Residue replacements in a minibinder against an FCD domain-containing protein

The target was an FCD domain-containing protein from Pseudonocardia.

Target sequence: MGRGGDESVADVVADRIRDAIVSGQLAPGSGFSTRAVGEWLGVSFIPVREALRDLRAEGLIVHRVGRRPAVAPLDTDELFGVHRLRRLIEPELAAQAAELCQPADLSQAEELLAGLADPARSPDERHAAHHRFHAVLLRPASTPADRRVLRTAWRVTERCMRVGLSDADRDRLECELAEQHRALLEPFRAEDAAGVRAAMREHLRDSLRLALRGIAPG

Starting binder sequence: SIEEAAEEIKEEVEEKLEEYRKSGGSNDTNKTHRRIIRKFHRRMKKVLKEAESEEEKDEVYSSQAETYDEIDDIFNEIKEEVRERRRR

Predicted starting complex, target first:
């Protein structure tokens, strides 16, 4: 009964910190003060400590014995690992979704696609639209468990791109993504499961290319 | 050229994978797969350091992603072949 209220503060704190990590506001490899985070978010240290425990379990925070917690560094092995997972799951879910989707699903995906390159939106809003676009396309064939696993993998890939890419590279990325995502919708409209599978595999390859560029120095 | 160097590394990795396929796939296919990917990535990082333009860097990143997918496809074929044998 009373447990429901407790999740809101620590969960909110975890969400705020997670967003800061994924956007690069908290830089990879940097240490941070639990007190400073509490001051930033206007909360005591207890919910911060609880949030950090959850974020550590998710792999976003590393804990050094006797030291401050730190943001996990960008990790190419982890990037390749999530890419492999995505290649096993997303093309198949997308192919099934193409056979199951309704006109409303496609309309929602189109609205989200328009938001991906909208200059009136913040970078955070455009990235959220990107994640929702993929989630909406896969929804007809995905379970809540599928979406949880994929959301974690998407965050790894997104962090590599958002933290590591220059502003110029991100601008170029926005143009490339708009074209790729539009091309991804064509076989969905045609209910072409094999075409959707192939288009998703190509999209994932391009995502890996950009994430690798974001990790690389220079 | 950077693209030629990347193709040479790709061919070397594919030869290694074919040797692995001929050996029957061994007990820990996933560990072998990860080891090969790490070697490939290290070699491609050296090629990347020689790139002088953003266009050349994009060629390296494109080659990395393409080759990773090809390697992954070969390992998936090996896993399927082993699974088919065991089903019999």
């Amino acid at each position: 009964m009373g447990r429901g209220g407790d999740e809101s503060v620590a969960d909110v704190v975890a969400d705020r910190i997670r967003d800061a990590i994924v956007s690069g506001q908290l830089a990879p490899g940097s240490g941070f003060s639990t007190r400073a985070v509490g001051e930033w978010l206007g909360v005591s240290f207890i919910p911060v400590r609880e949030a950090l425990r959850d974020l550590r379990a998710e792999g976003l925070i590393v804990h050094r014995v006797g030291r401050r917690p730190a943001v996990a560094p960008l990790d190419t092995d982890e990037l390749f690992g999530v890419h492999r997972l995505r290649r096993l799951i997303e093309p198949e879910l997308a192919a099934q979704a193409a056979e199951l989707c309704q006109p409303a699903d496609l309309s929602q995906a189109e609205e989200l696609l328009a938001g991906l390159a909208d200059p009136a939106r913040s970078p955070d809003e455009r990235h959220a639209a990107h994640h929702r676009f993929h989630a909406v396309l896969l929804r007809p064939a995905s379970t809540p468990a599928d979406r949880r696993v994929l959301r974690t993998a998407w965050r790894v890939t997104e962090r590599c791109m958002r933290v590591g890419l220059s502003d110029a590279d991100r601008d170029r990325l926005e143009c490339e993504l708009a074209e790729q995502h539009r091309a991804l919708l064509e076989p969905f409209r045609a209910e072409d499961a094999a075409g959707v599978r192939a288009a998703m595999r190509e999209h994932l390859r391009d995502s890996l290319r950009l994430a690798l560029r974001g990790i690389a120095p220079g | 050229s950077i693209e030629e160097a990347a193709e040479e590394i790709k061919e070397e990795v594919e030869e290694k994978l074919e040797e692995y396929r001929k050996s029957g796939g061994s007990n820990d296919t996933n560990k072998t797969h990860r080891r090969i990917i790490r070697k490939f990535h290290r070699r491609m990082k050296k090629v990347l350091k020689e790139a002088e333009s953003e266009e050349e860097k994009d060629e390296v990143y494109s080659s990395q992603a393409e080759t990773y997918d090809e390697i992954d496809d070969i390992f998936n074929e090996i896993k399927e072949e082993v699974r088919e044998r065991r089903r019999r």

All structures, and every judgment of whether a change helped, hurt or preserved binding, were computed rather than measured.

1. The first mutant combined R38A and K57T. Binder R38 had formed a salt bridge with target D77, while K57 only grazed target R213. Predicted affinity was lower than that of the starting design, which remained the baseline. A38 made no lasting contact and T57 still grazed R213. The missing salt bridge was a likely cause, although neither replacement was tested alone.

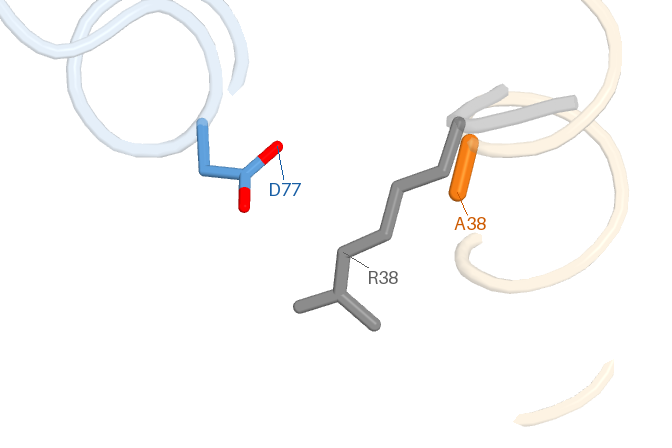
R38A beside target D77, with the old side chain in gray, the new one in orange and the target in blue. These views use one predicted model apiece and draw its polar contacts as dashes; only those that persist from model to model count as bonds in the text.

2. Y61H replaced a tyrosine on the binder's third helix that lay against target R209, L212, R213 and A216. The computed verdict was reduced binding. H61 reached only L212 and R213, and binder I37, R38 and Y68 lost some packing, though L48 gained target P217. The smaller, more polar ring probably covered this patch less well.

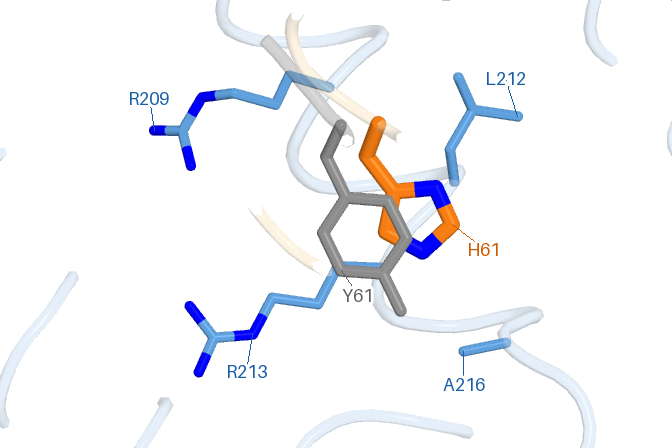
Y61H with target R209, L212, R213 and A216.

3. Y61Q put glutamine in place of the same tyrosine. Once it was introduced, the design became a much weaker predicted binder. Q61 touched only target L212, hydrogen bonding to its backbone. That bond, and new packing by binder D58 and Q64, apparently could not make up for a broad aromatic face.

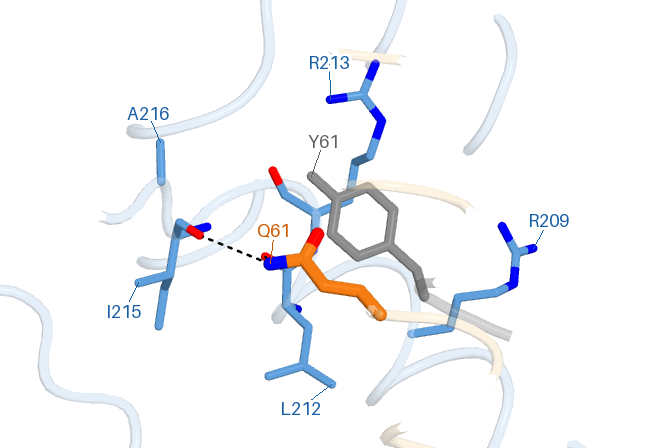
Y61Q with target R209, L212, R213, I215 and A216.

4. D69Q altered a third-helix aspartate that hydrogen bonded to target H83 and formed salt bridges with R87 and R205. When introduced, it severely impaired modelled binding. The mutant could not be placed reliably on the target, so its contacts were unknown. A neutral amide presumably lacked the attraction that an acid offered these arginines.

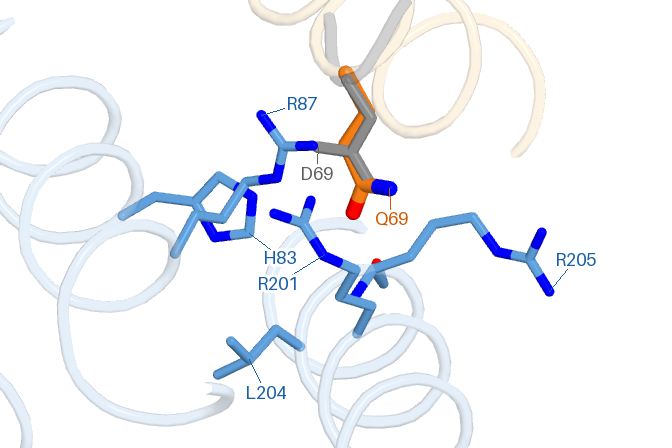
D69Q with target H83, R87, R201, L204 and R205.

5. D69E lengthened that aspartate, and D73Q neutralized another binder acid paired with target R87. The binder with both was a weaker predicted hit than the baseline. E69 kept the links to H83, R87 and R205, but Q73 had no stable partner, and binder Y68 left target L208. Either the extra length or the lost charge could have been responsible.

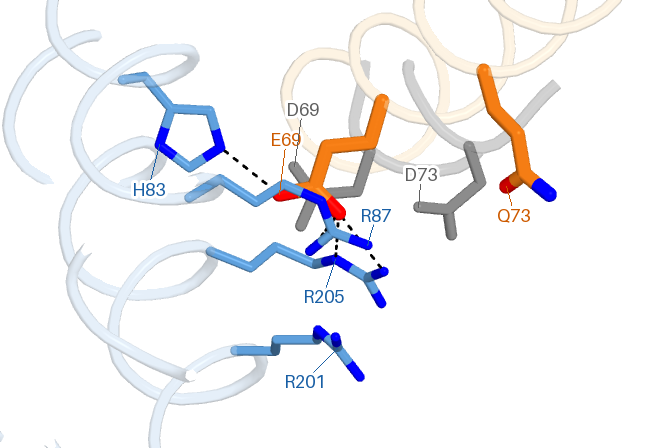
D69E and D73Q with target H83, R87, R201 and R205.

6. D72Y exchanged a further third-helix partner of target R87 for tyrosine. It was expected to weaken the complex. Y72 rested against target R84 without the salt bridge, and binder I37, R38 and Y68 lost some packing. The cost may have come from the bulky ring disturbing the fit, as well as from the missing charge.

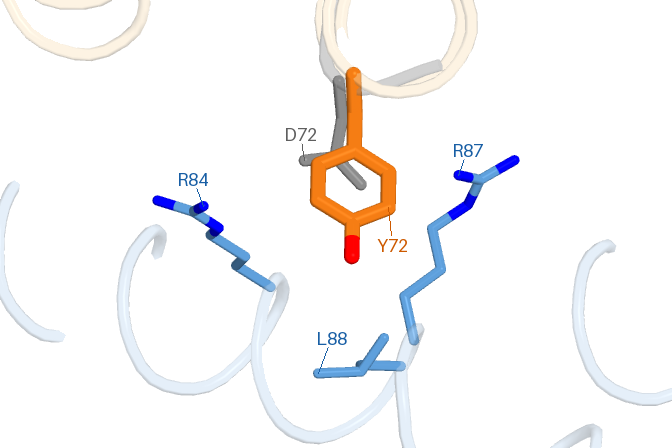
D72Y with target R84, R87 and L88.

7. This mutant paired E14K with Q64E. Binder E14, on the first helix, had no regular target contact, while Q64, on the third, leaned on target L212. Computed affinity appeared higher, and the mutant became the baseline. K14 made no lasting contact, E64 still met L212, and binder R38 stopped packing against target D77 but kept its salt bridge. These contacts did not explain the gain. An extra acid near the target's arginines may have helped, but neither replacement was isolated.

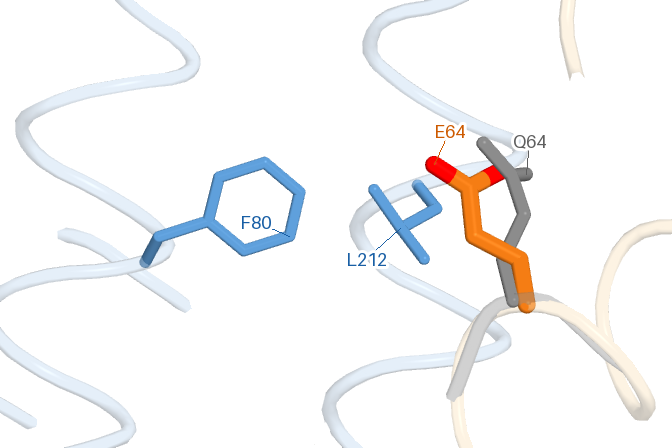
Q64E with target F80 and L212.

8. R38K and H41T changed the binder's second helix, where R38 paired with target D77 and H41 sat against T76 and F80. The predicted verdict was greatly reduced binding. K38 preserved the salt bridge, T41 kept only F80, and binder D72 no longer packed against target R87. Threonine may have been too short to span its site, though the lysine could also have contributed.

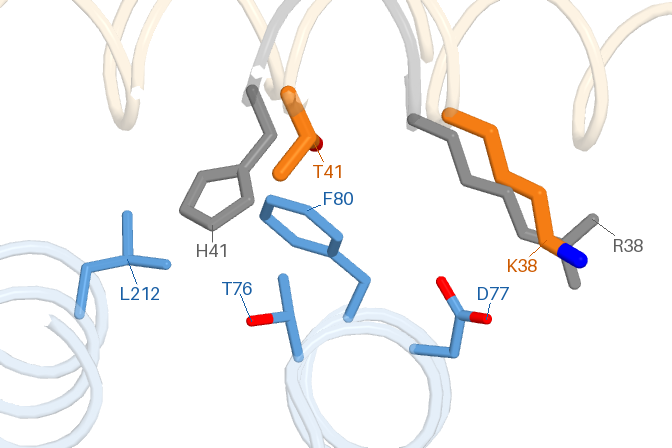
H41T and R38K with target T76, D77, F80 and L212.

9. Y61F removed the hydroxyl from the binder ring that now lay against target L212, R213 and A216. With this replacement, the design became a tighter binder in the prediction, and F61 joined K14 and E64 in the baseline. The phenylalanine touched the same residues, so contacts alone gave no explanation. Plausibly, a surface of leucine, alanine and arginine's hydrocarbon stem suited a wholly nonpolar ring.

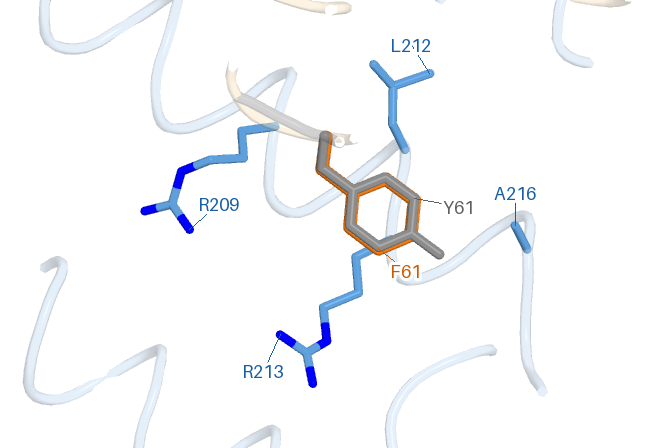
Y61F with target R209, L212, R213 and A216.

10. F61R placed a positive charge where the new ring had covered target L212, R213 and A216. In this binder, it was predicted to impair binding. R61 lay along R209, L212 and R213, while binder E54 and D58 lost their salt bridges to R213. Adding an arginine among the target's own probably upset the local charge pairing.

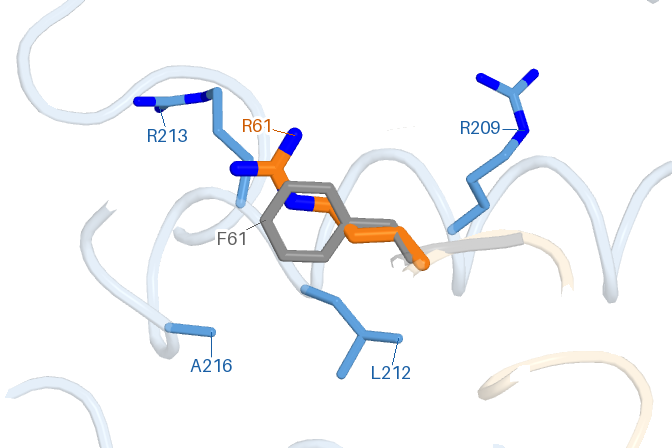
F61R with target R209, L212, R213 and A216.

11. F61E and E64I together changed that ring and the binder glutamate that shared target L212 with it. The resulting binder was a far weaker computed hit than the baseline. E61 formed a salt bridge with target R213 but lost A216, and I64 touched F80 as well as L212. Binder I37 left F80, and D72 lost a salt bridge to target R84. Losing the ring was a plausible cause, consistent with earlier mutants, but its effect could not be separated from that of E64I.

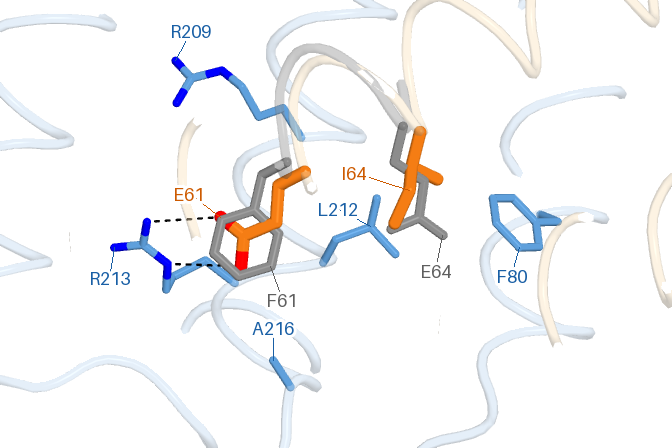
F61E and E64I with target F80, R209, L212, R213 and A216.

12. A5K changed an alanine on the binder's first helix that had no persistent target contact. It was expected to leave the complex about as stable as before, and the baseline stood. K5 found no partner either, so the position was probably too remote to matter.

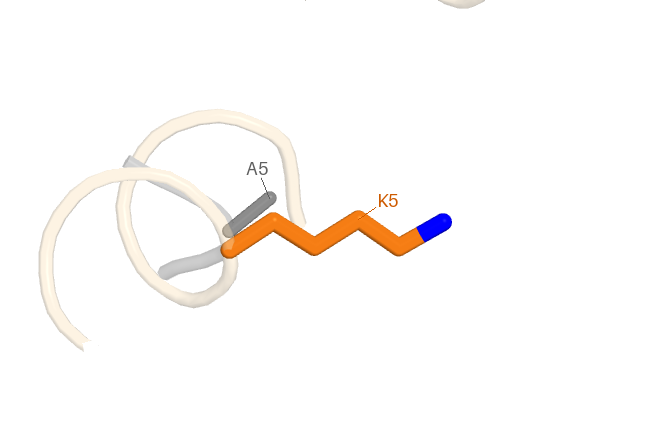
A5K, with no target residue near enough to be drawn.

13. F75W enlarged a third-helix ring that only brushed target R84. Predicted affinity seemed about the same as the baseline's, and the replacement was not kept. W75 made no sustained contact, suggesting that neither ring contributed much to the interface.

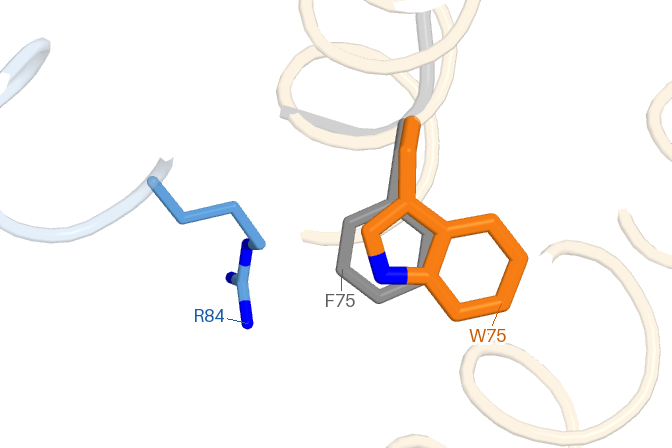
F75W with target R84.

14. L48A shortened a second-helix leucine that skimmed target A216, while F61Y restored the hydroxyl to the ring on L212, R213 and A216. The modelled verdict was reduced binding. A48 fell out of contact, Y61 kept the ring's partners, and binder D58 gained packing against target R209. The result agreed with the earlier preference for phenylalanine, although trimming the leucine might also have had a cost.

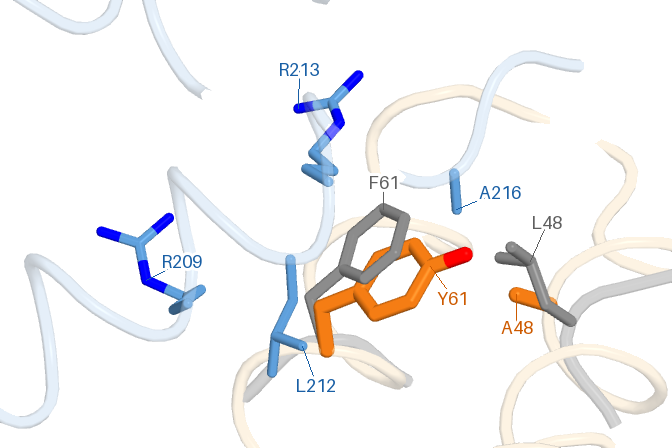
F61Y and L48A with target R209, L212, R213 and A216.

15. D69Y replaced the binder aspartate linking target H83, R87 and R205. Once it was in place, predicted binding became far weaker. Y69 lay against the arginines but had neither the salt bridges nor the hydrogen bond, and binder Y68 lost H83. Together with D69Q, this suggested that the site needed a negative charge.

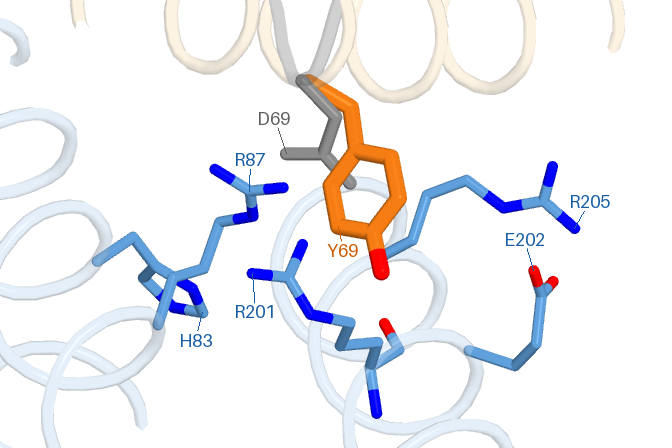
D69Y with target H83, R87, R201, E202 and R205.

16. Y68H changed a third-helix tyrosine that nestled against target F80, H83 and L208 and hydrogen bonded to the F80 backbone. When introduced, it had no appreciable effect on computed binding, and it was not adopted. H68 kept only the packing against F80 and L208. Binder H41 moved from target T76 to L212, and binder D72 lost its salt bridges to R84 and R87. The lost interactions were apparently dispensable here, or were offset by the rearrangement.

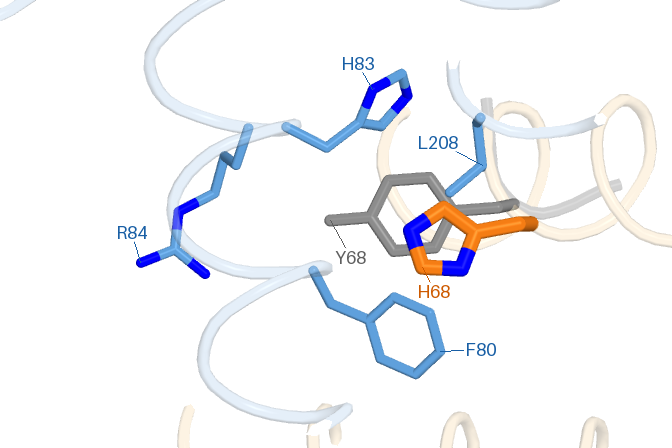
Y68H with target F80, H83, R84 and L208.

17. Y68H was next combined with I37T, at a second-helix isoleucine that touched target F80. The binder with this pair was predicted to be a hit comparable to the baseline, which stayed in place. T37 still met F80, and the other contacts shifted as with Y68H alone. A smaller branched side chain seemed sufficient at position 37, at least in this pairing.

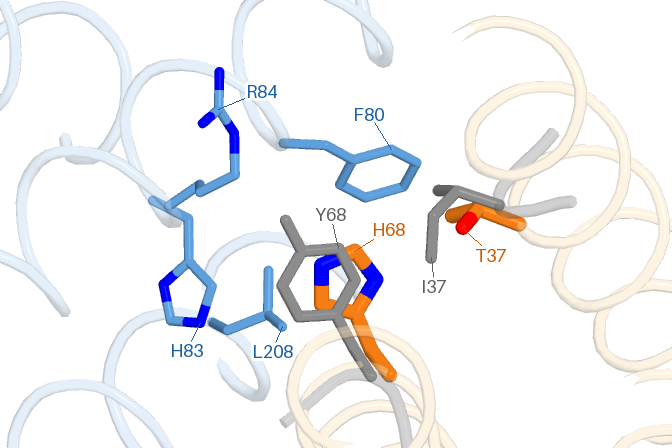
Y68H and I37T with target F80, H83, R84 and L208.

18. This mutant joined A5K, at the binder's remote alanine, with Y68H, at the tyrosine against target F80, H83 and L208. The pair was expected to leave the strength of the complex essentially unchanged, and it was not carried forward. K5 stayed out of contact, the Y68H rearrangement recurred, and binder K45 reached target P217. Replacements that were neutral separately thus appeared neutral together.

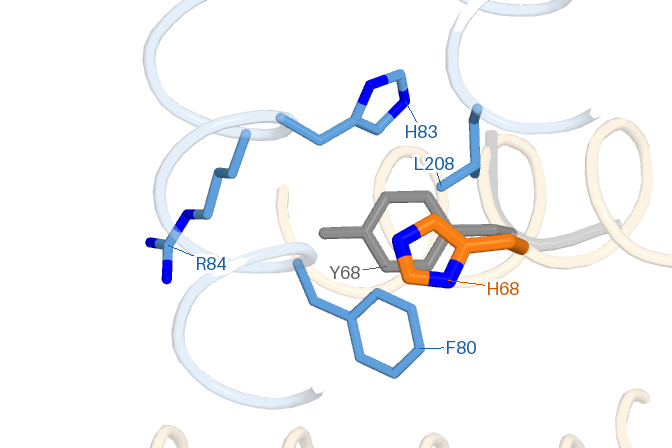
Y68H beside target F80, H83, R84 and L208.

The best design came from mutant 9 and carried E14K, Y61F and Q64E. It was predicted to bind far better than the starting design, and its interface was modelled with confidence.

Final binder sequence: SIEEAAEEIKEEVKEKLEEYRKSGGSNDTNKTHRRIIRKFHRRMKKVLKEAESEEEKDEVFSSEAETYDEIDDIFNEIKEEVRERRRR

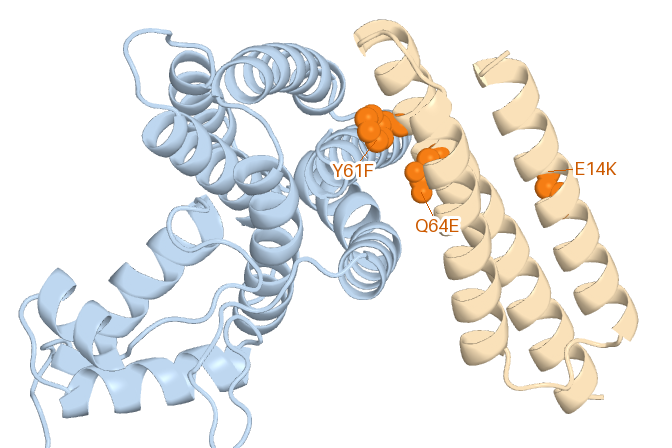
The final complex, with the target in pale blue, the binder in pale orange and the side chains that differ from the start as orange spheres.

Overall, the predictions favored an acidic third helix facing the target's arginines. The clearest requirement was at binder position 69, where aspartate engaged target H83, R87 and R205 and neutral replacements were very costly. Around it, binder D72 paired with target R84 and R87, D73 with R87 and R201, E54 with R213, and D58 with R209 and R213. Binder E64 was favored in combination with K14, with their separate contributions unresolved.

The predictions also favored a nonpolar aromatic ring at binder position 61, against target L212, R213 and A216. Phenylalanine did better there than tyrosine, and mutants with smaller polar or charged residues fared poorly. On the second helix, the favored choice was to keep R38 for target D77 and H41 for T76 and F80, although each was changed only alongside another residue.

Binder I37 and Y68 also gathered around target F80 but allowed more freedom: histidine was tolerated at 68, as was threonine at 37 alongside it. The replacements at positions 5 and 75 made little difference. By these predictions, the changes to avoid were neutralizing D69, putting a bulky ring at 72, and giving up the nonpolar ring at 61.